Designing a nanobody against a DUF559 domain protein

The target is a DUF559 domain-containing protein from Betaproteobacteria. The site lies in the latter half of its chain, where a short strand and the helices around it offer a mix of hydrophobic and charged side chains.

Target sequence: MQRISPQSRNFSRQLRSKMTDAESHLWRRLRGRQIDGLKFRRQHPVGKFILDFACIEVKLAIEVHGGQHGELLTSDRTRTEWLEQQGWKILRFWNNEVLQNTGDVVEQIHRTITVSLNLNTPSP

Starting nanobody: QVQLQESGGGLVQAGGSLRLSCAASGTISLLDRMGWYRQAPGKEREFVATILGTSITAYADSVKGRFTISRDNAKNTVYLQMNSLKPEDTAVYYCAVWRASYYNPGDDYEYWGQGTQVTVSS

The predicted pose of the binder on its target:
Amino acid sequence: MQRISPQSRNFSRQLRSKMTDAESHLWRRLRGRQIDGLKFRRQHPVGKFILDFACIEVKLAIEVHGGQHGELLTSDRTRTEWLEQQGWKILRFWNNEVLQNTGDVVEQIHRTITVSLNLNTPSP
Amino acid sequence: QVQLQESGGGLVQAGGSLRLSCAASGTISLLDRMGWYRQAPGKEREFVATILGTSITAYADSVKGRFTISRDNAKNTVYLQMNSLKPEDTAVYYCAVWRASYYNPGDDYEYWGQGTQVTVSS
């Protein structure tokens, strides 16, 4: 029996019409220049890749994975190196991290901007 | 640049506990992700747990509820508290660090320790 499963079809529909729950949780904290006045965009293309969220001004990409644990360690190395060579920094979270730890995820994004990208250096 | 040294492995009976430690020889920031993987003989290395910051954690289903990852960033150290150990937890446990995503010539993105053996007898 061929299964175009409800899970497979539902995933396609989510990609075409709306974000996952985790992506929605995070977007509500990124949109409207809420992080240091920076503009974030959704599904931003760079070369042959699509970034889940991107801030072009500082070239920060944020990716939220629904996949297996190994994807962060092995499957994306070539992609990561290529994007870094183009000047992008990439910060990755799993869906459950975003859903269960949204505030900490937002703080980690802010910390990455402040510490790694030297944006908004504090005045003495 | 970063060297990782695991410790705390050993032989323990089923139902017992062990605490693994992994000390890093360089400065590790809360921007860096740290984690534990394991490899049993004849099997592929598999994910156990990761931590980002002090509280953004994830676990493999097979260890959830039994293992706890934590870190003490002042000591550049990550821990794995392993409770209710089972024979299937027998493996070499590897510590790993993934550097925050940013351009810095000379840095690597990924560092691994040499591993520590955990053996759980029935």

Residues are numbered sequentially along each chain, not by an antibody scheme. Every structure here is a prediction, and every effect on binding is computed from those structures rather than measured. Each round edits the best design so far, called the template.

The first round changes the nanobody's Ile56 to Gln and Tyr102 to Arg. The variant is far less likely to bind, by the model, which cannot place it reliably. In CDR2, Ile56 lies against the target's Glu97, Asp104, Val105 and Gln108, while in CDR3 the backbone of Tyr102 hydrogen bonds to the target's Glu84. Polar glutamine may be a poor substitute for a well-packed isoleucine, but either edit could be responsible.

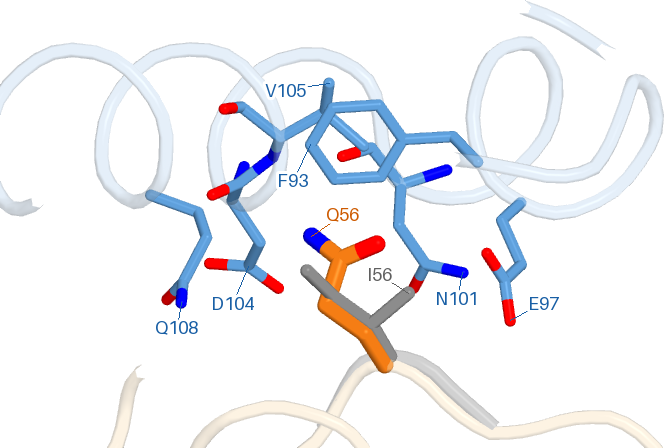
Ile56 to Gln, overlaid on the template's pose near target Glu97, Asp104, Val105 and Gln108, with the old side chain gray, the new one orange and target residues blue. These views use one predicted model apiece and draw its polar contacts as dashes; the description keeps to bonds found in a majority of the models.

Next come Tyr59 to Val and Ala100 to Leu, a pair predicted to be beneficial. Position 59, in CDR2, has no lasting contact with the target in either form. Ala100, in CDR3, has none either, but leucine just reaches the target's Glu84, Ile90, Leu91 and Thr112. Extra hydrophobic contact beside the strand is a plausible explanation, though the edits are not tested separately. Both enter the template.

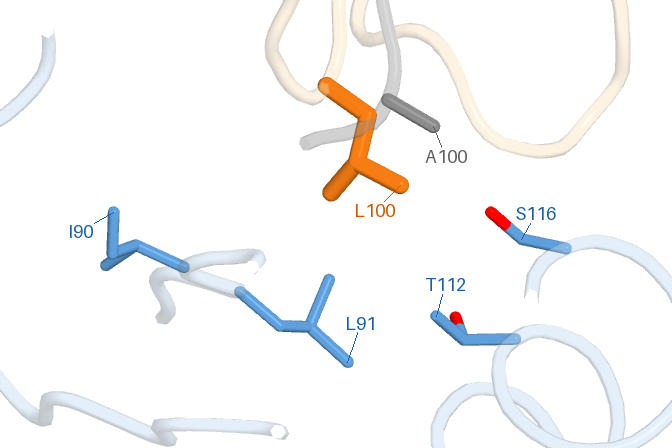
Ala100 to Leu, with target Ile90, Leu91 and Thr112.

Round three combines Thr50 to Gly with Tyr109 to Pro and is predicted to be strongly deleterious. No dependable complex emerges. In the starting design, CDR2's Thr50 rests on the target's Trp94, and in the template CDR3's Tyr109 covers a helix at the target's Arg77, Thr80, Glu81 and Glu84. Glycine removes a side chain, while proline gives up a broad ring and constrains the backbone. Either could unsettle the fit, and the template stays.

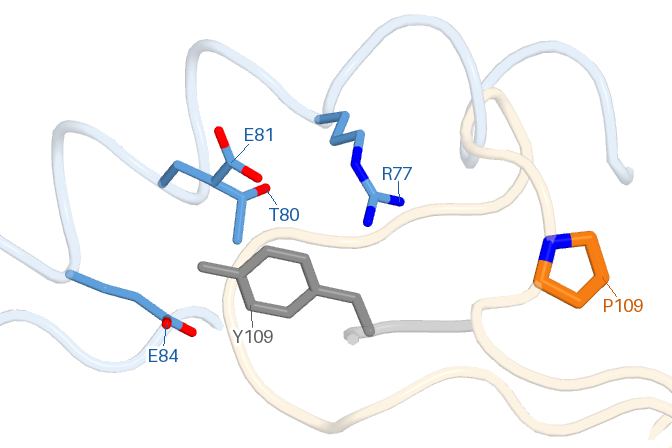
Tyr109 to Pro, overlaid on the template's pose near target Arg77, Thr80, Glu81 and Glu84.

Round four changes Leu30 to Tyr, in CDR1. By the model, binding becomes much less likely, and the nanobody's placement is uncertain. Leu30 leans on the target's Arg111, and its backbone hydrogen bonds to the target's Gln108. Tyrosine has the same backbone, so the trouble probably comes from fitting a larger, stiffer side chain against this helix. Leucine stays.

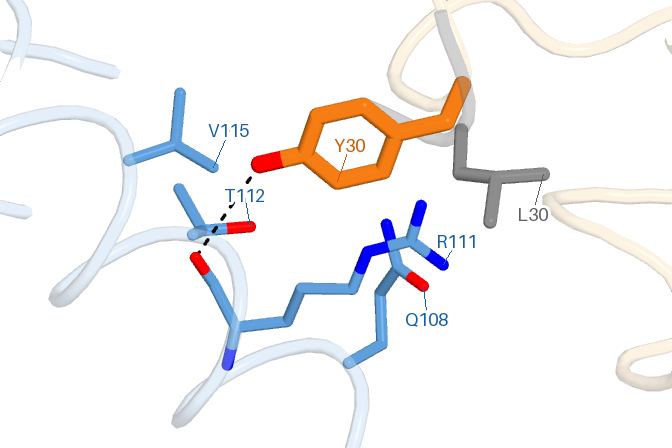
Leu30 to Tyr, with target Gln108, Arg111, Thr112 and Val115.

Two CDR2 edits follow, Leu52 to Met and Ser55 to Ala. Their predicted effect is severely deleterious, with no trustworthy binding arrangement. Leu52 sits against the target's Phe93 and Gln108, and Ser55 hydrogen bonds to its Asp104. Methionine is hydrophobic but lacks leucine's branched shape, and alanine has no hydroxyl to offer the aspartate. The loss cannot be assigned to one edit, and neither is kept.

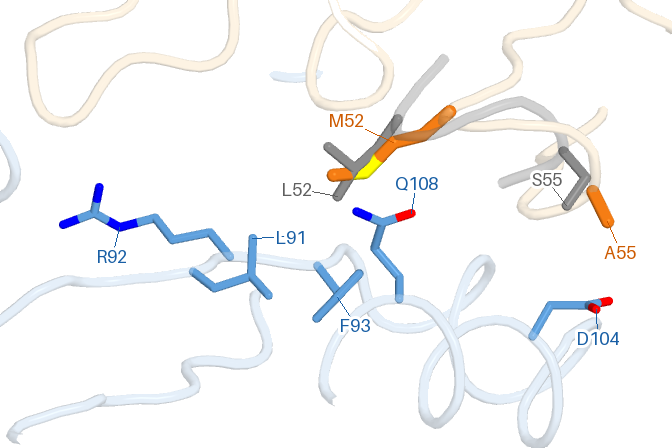
Leu52 to Met and Ser55 to Ala, with target Phe93, Asp104 and Gln108.

In round six, Tyr102 to Asn makes the nanobody more likely to bind, by the model. By this point the tyrosine only grazes the target's Glu84, and asparagine holds no consistent contact in this variant. The contacts do not explain the gain, though they suggest the ring is dispensable. Asn102 joins the template.

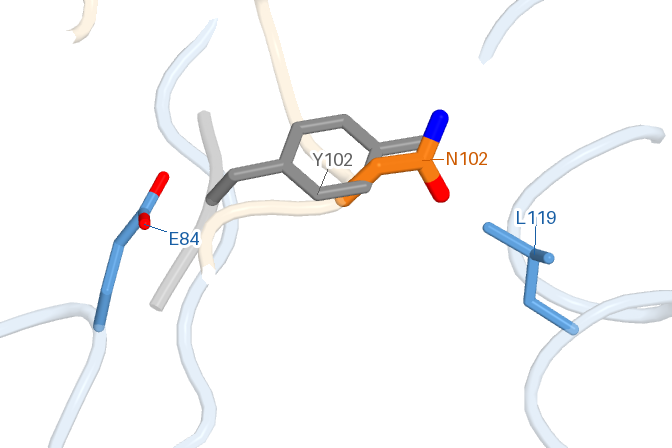
Tyr102 to Asn, with target Glu84 and Leu119.

Round seven tries Leu52 to Thr, which is predicted to be highly deleterious. The model finds no convincing way to seat the variant. Threonine is shorter and more polar than leucine, and probably cannot reproduce its fit against the target's Phe93 and Gln108. This edit comes alone, so it shows that position 52 is sensitive in its own right. The template keeps Leu52.

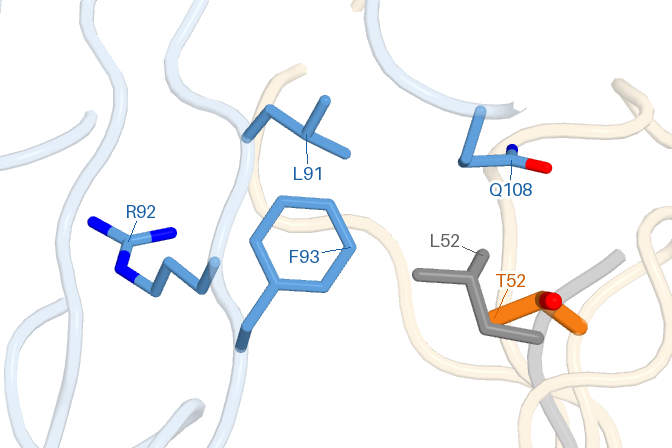
Leu52 to Thr, overlaid on the template's pose near target Leu91, Phe93 and Gln108.

The next edit is Tyr103 to Asn, in CDR3, and it is predicted to be roughly neutral. The tyrosine has no regular partner on the target at this stage, and asparagine only brushes the target's Lys89. Little seems to depend on this side chain, and the template is unchanged.

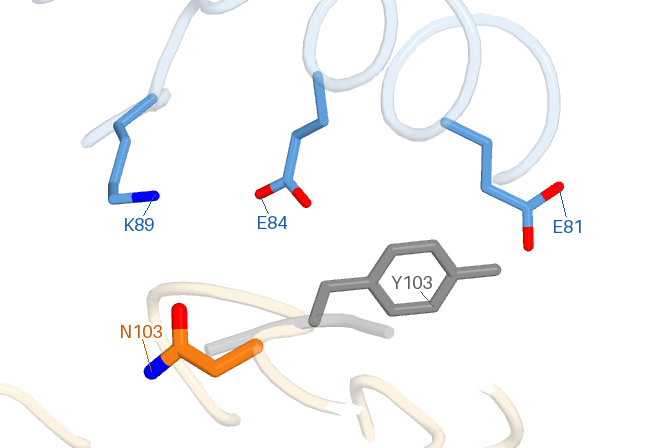
Tyr103 to Asn, with target Glu81, Glu84 and Lys89.

With Thr50 to Arg and Glu110 to Leu, round nine yields a design far less likely to bind, by the model. In the template, Thr50 lightly touches the target's Glu97, and Glu110, in CDR3, skims its Thr74. The variant docks in a different pose, where Leu110 has no stable contact. Arg50 forms a salt bridge with the target's Glu57 and hydrogen bonds to the backbone of its Gly37, but also sits near the like charge of the target's Arg33. Arginine may be too long for the original interface, although its effect is not isolated. Both edits are dropped.

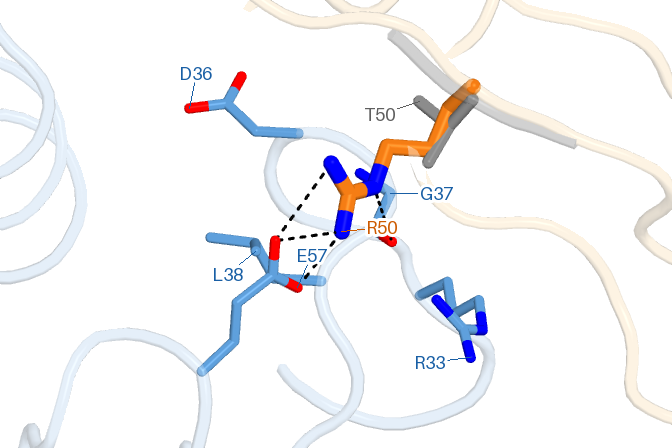
Thr50 to Arg, with the earlier nanobody overlaid on the new pose near target Arg33, Gly37 and Glu57.

Round ten pairs Leu31 to Gly with Thr50 to Val. The prediction is strongly deleterious, and the model settles on no reliable complex. Leu31, in CDR1, nestles against the target's Arg111, Thr112 and Val115, and glycine has no side chain to fill that space. Valine is about the size of threonine but lacks a hydroxyl, at a position close to the target's Glu97. Losing the leucine looks the bigger disruption, but the pair cannot establish that. Neither edit carries forward.

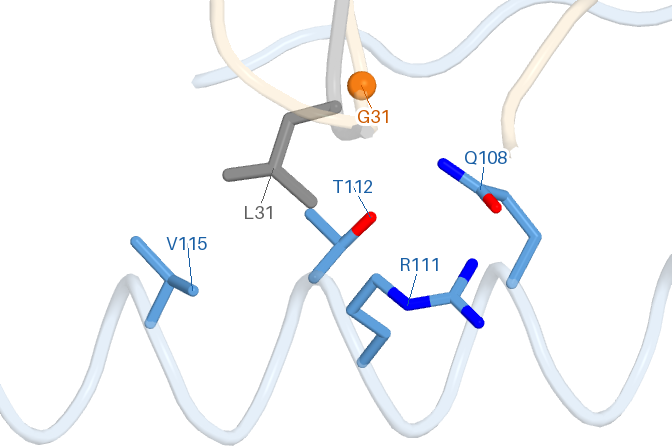
Leu31 to Gly, overlaid on the template's pose near target Arg111, Thr112 and Val115.

Changing Asp108 to Ser, in CDR3, leaves the nanobody about as likely to bind, by the model. The aspartate's salt bridge with the target's Arg77 gives way to a faint contact. Elsewhere, the nanobody's Ile56 gains packing with the target's Phe93, and its Ala58 with the target's His69. These gains may offset the loss, or the salt bridge may contribute little. The template retains Asp108.

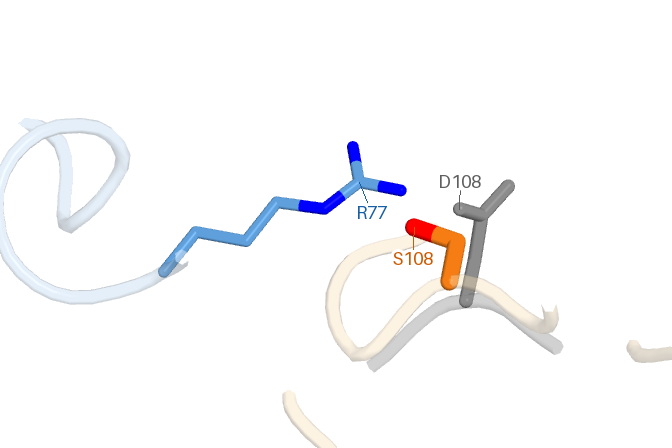
Asp108 to Ser, with target Arg77.

Round twelve changes Ala58 to Ser, in CDR2, and is predicted to be beneficial. Alanine makes only glancing contact with the target's Asn96 and Glu97. Serine hydrogen bonds to both and to the target's His69, while also fitting closely against His69 and Glu97. A hydroxyl can donate and accept hydrogen bonds while adding little bulk, which probably suits this polar cluster. Ser58 goes into the template.

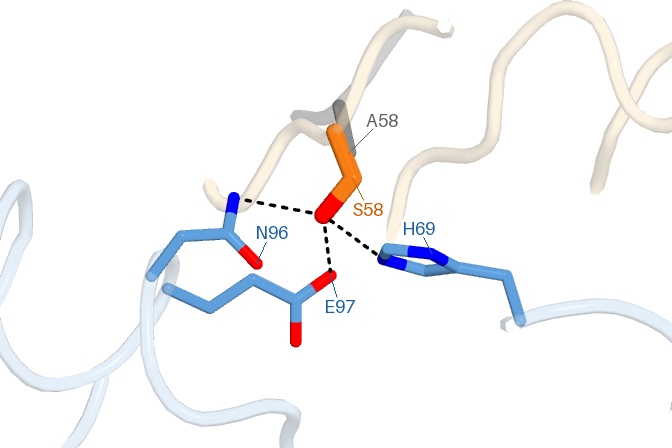
Ala58 to Ser, with target His69, Asn96 and Glu97.

Ser55 to Lys and Leu100 to Val come next, and the model rates the result less likely to bind. Lysine lies against the target's Asp104 without the serine's hydrogen bond, and no salt bridge appears despite the opposite charges. Leu100 now rests on the target's Leu91, whereas the shorter valine meets its Lys89 instead. Either the lost hydrogen bond or the lost hydrophobic pairing could account for the decline. The template stands.

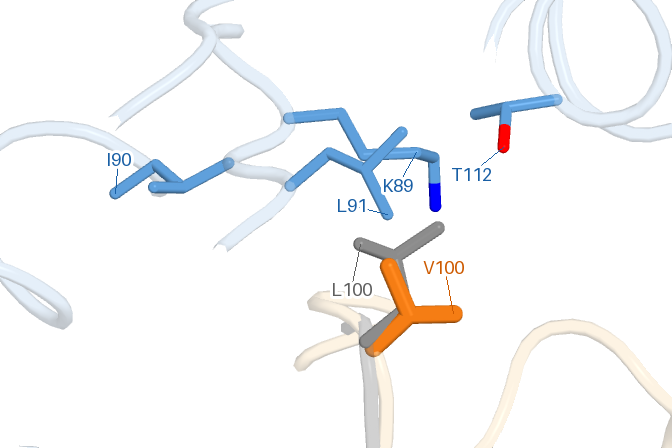
Leu100 to Val, with target Lys89, Ile90, Leu91 and Thr112.

In round fourteen, Leu31 to Tyr is predicted to be very deleterious. Leucine spans the target's Arg111, Thr112 and Val115, but tyrosine keeps only Thr112. The nanobody's framework residue Tyr37 also loses its hydrogen bond to the backbone of the target's Gly70. The ring seems to fit the helix poorly and may shift the whole nanobody, so it is not kept.

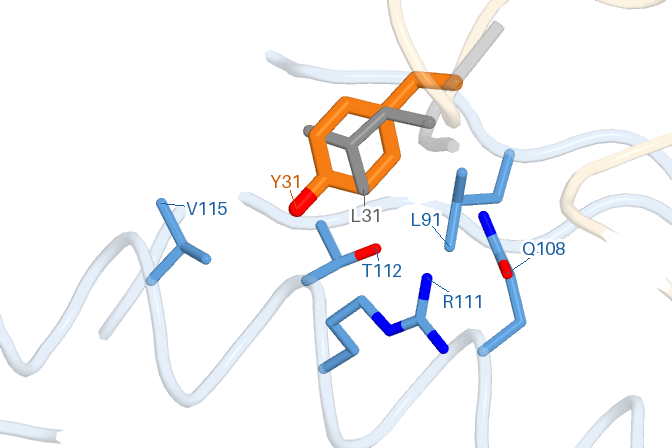
Leu31 to Tyr, with target Arg111, Thr112 and Val115.

Round fifteen changes Leu31 to Thr. This variant is less likely to bind, by the model, though the drop is smaller than with tyrosine. Threonine loses the packing against the target's Arg111 and Val115 and scarcely reaches its Gln108 and Thr112. The nanobody's framework residue Phe47 also comes away from the target's His69. With larger and smaller replacements both faring worse, leucine's size and shape appear to matter, and it stays.

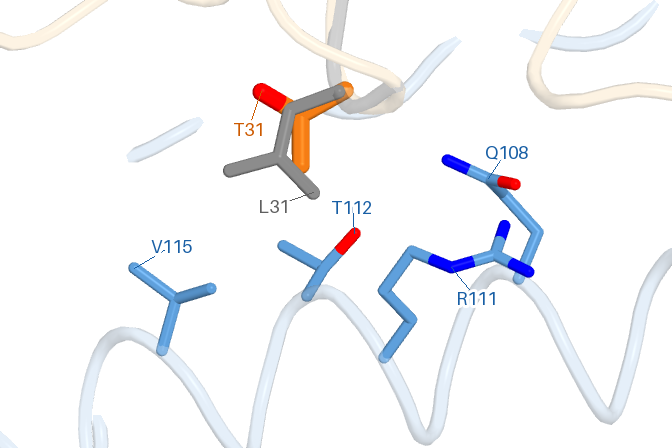
Leu31 to Thr, with target Gln108, Arg111, Thr112 and Val115.

The best design overall is the one from round twelve, carrying Ala58 to Ser, Tyr59 to Val, Ala100 to Leu and Tyr102 to Asn. It is far more likely to bind than the starting nanobody, by the model, and its interface is predicted with confidence.

Final nanobody: QVQLQESGGGLVQAGGSLRLSCAASGTISLLDRMGWYRQAPGKEREFVATILGTSITSVADSVKGRFTISRDNAKNTVYLQMNSLKPEDTAVYYCAVWRLSNYNPGDDYEYWGQGTQVTVSS

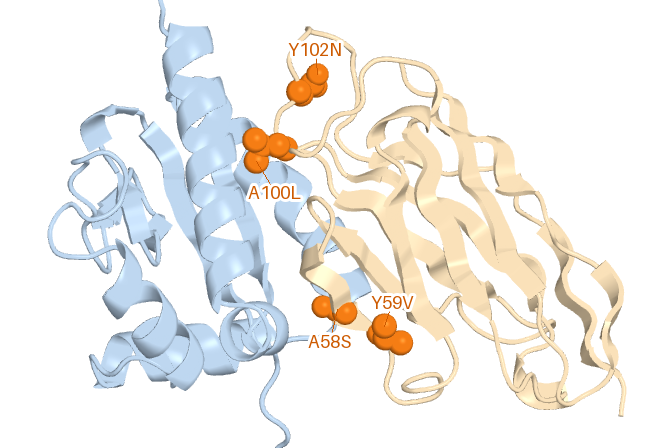
The whole final complex, with the target pale blue, the nanobody pale orange and side chains that differ from the start as orange spheres.

For this target, the predictions favor leucines at nanobody positions 30, 31 and 52, the first two against the helix bearing the target's Arg111 and Val115, and the third against its Phe93. They also favor serine at 58, hydrogen bonding to the target's His69, Asn96 and Glu97. Paired edits give weaker support for hydrophobic Ile56 and Leu100, the small hydroxyl side chains of Thr50 and Ser55, and the ring of Tyr109. The nanobody's Arg33, never edited, forms a salt bridge with the target's Glu97 and a hydrogen bond to the backbone of its Arg92.

The edge of the interface looks more forgiving. Asparagine is preferred to tyrosine at nanobody position 102, where the final model shows a backbone hydrogen bond to the target's Glu84, and positions 103 and 108 each tolerate a small polar replacement. The predictions argue most clearly against tyrosine at 30 or 31 and threonine at 31 or 52, where this target appears to want the close hydrophobic fit of leucine.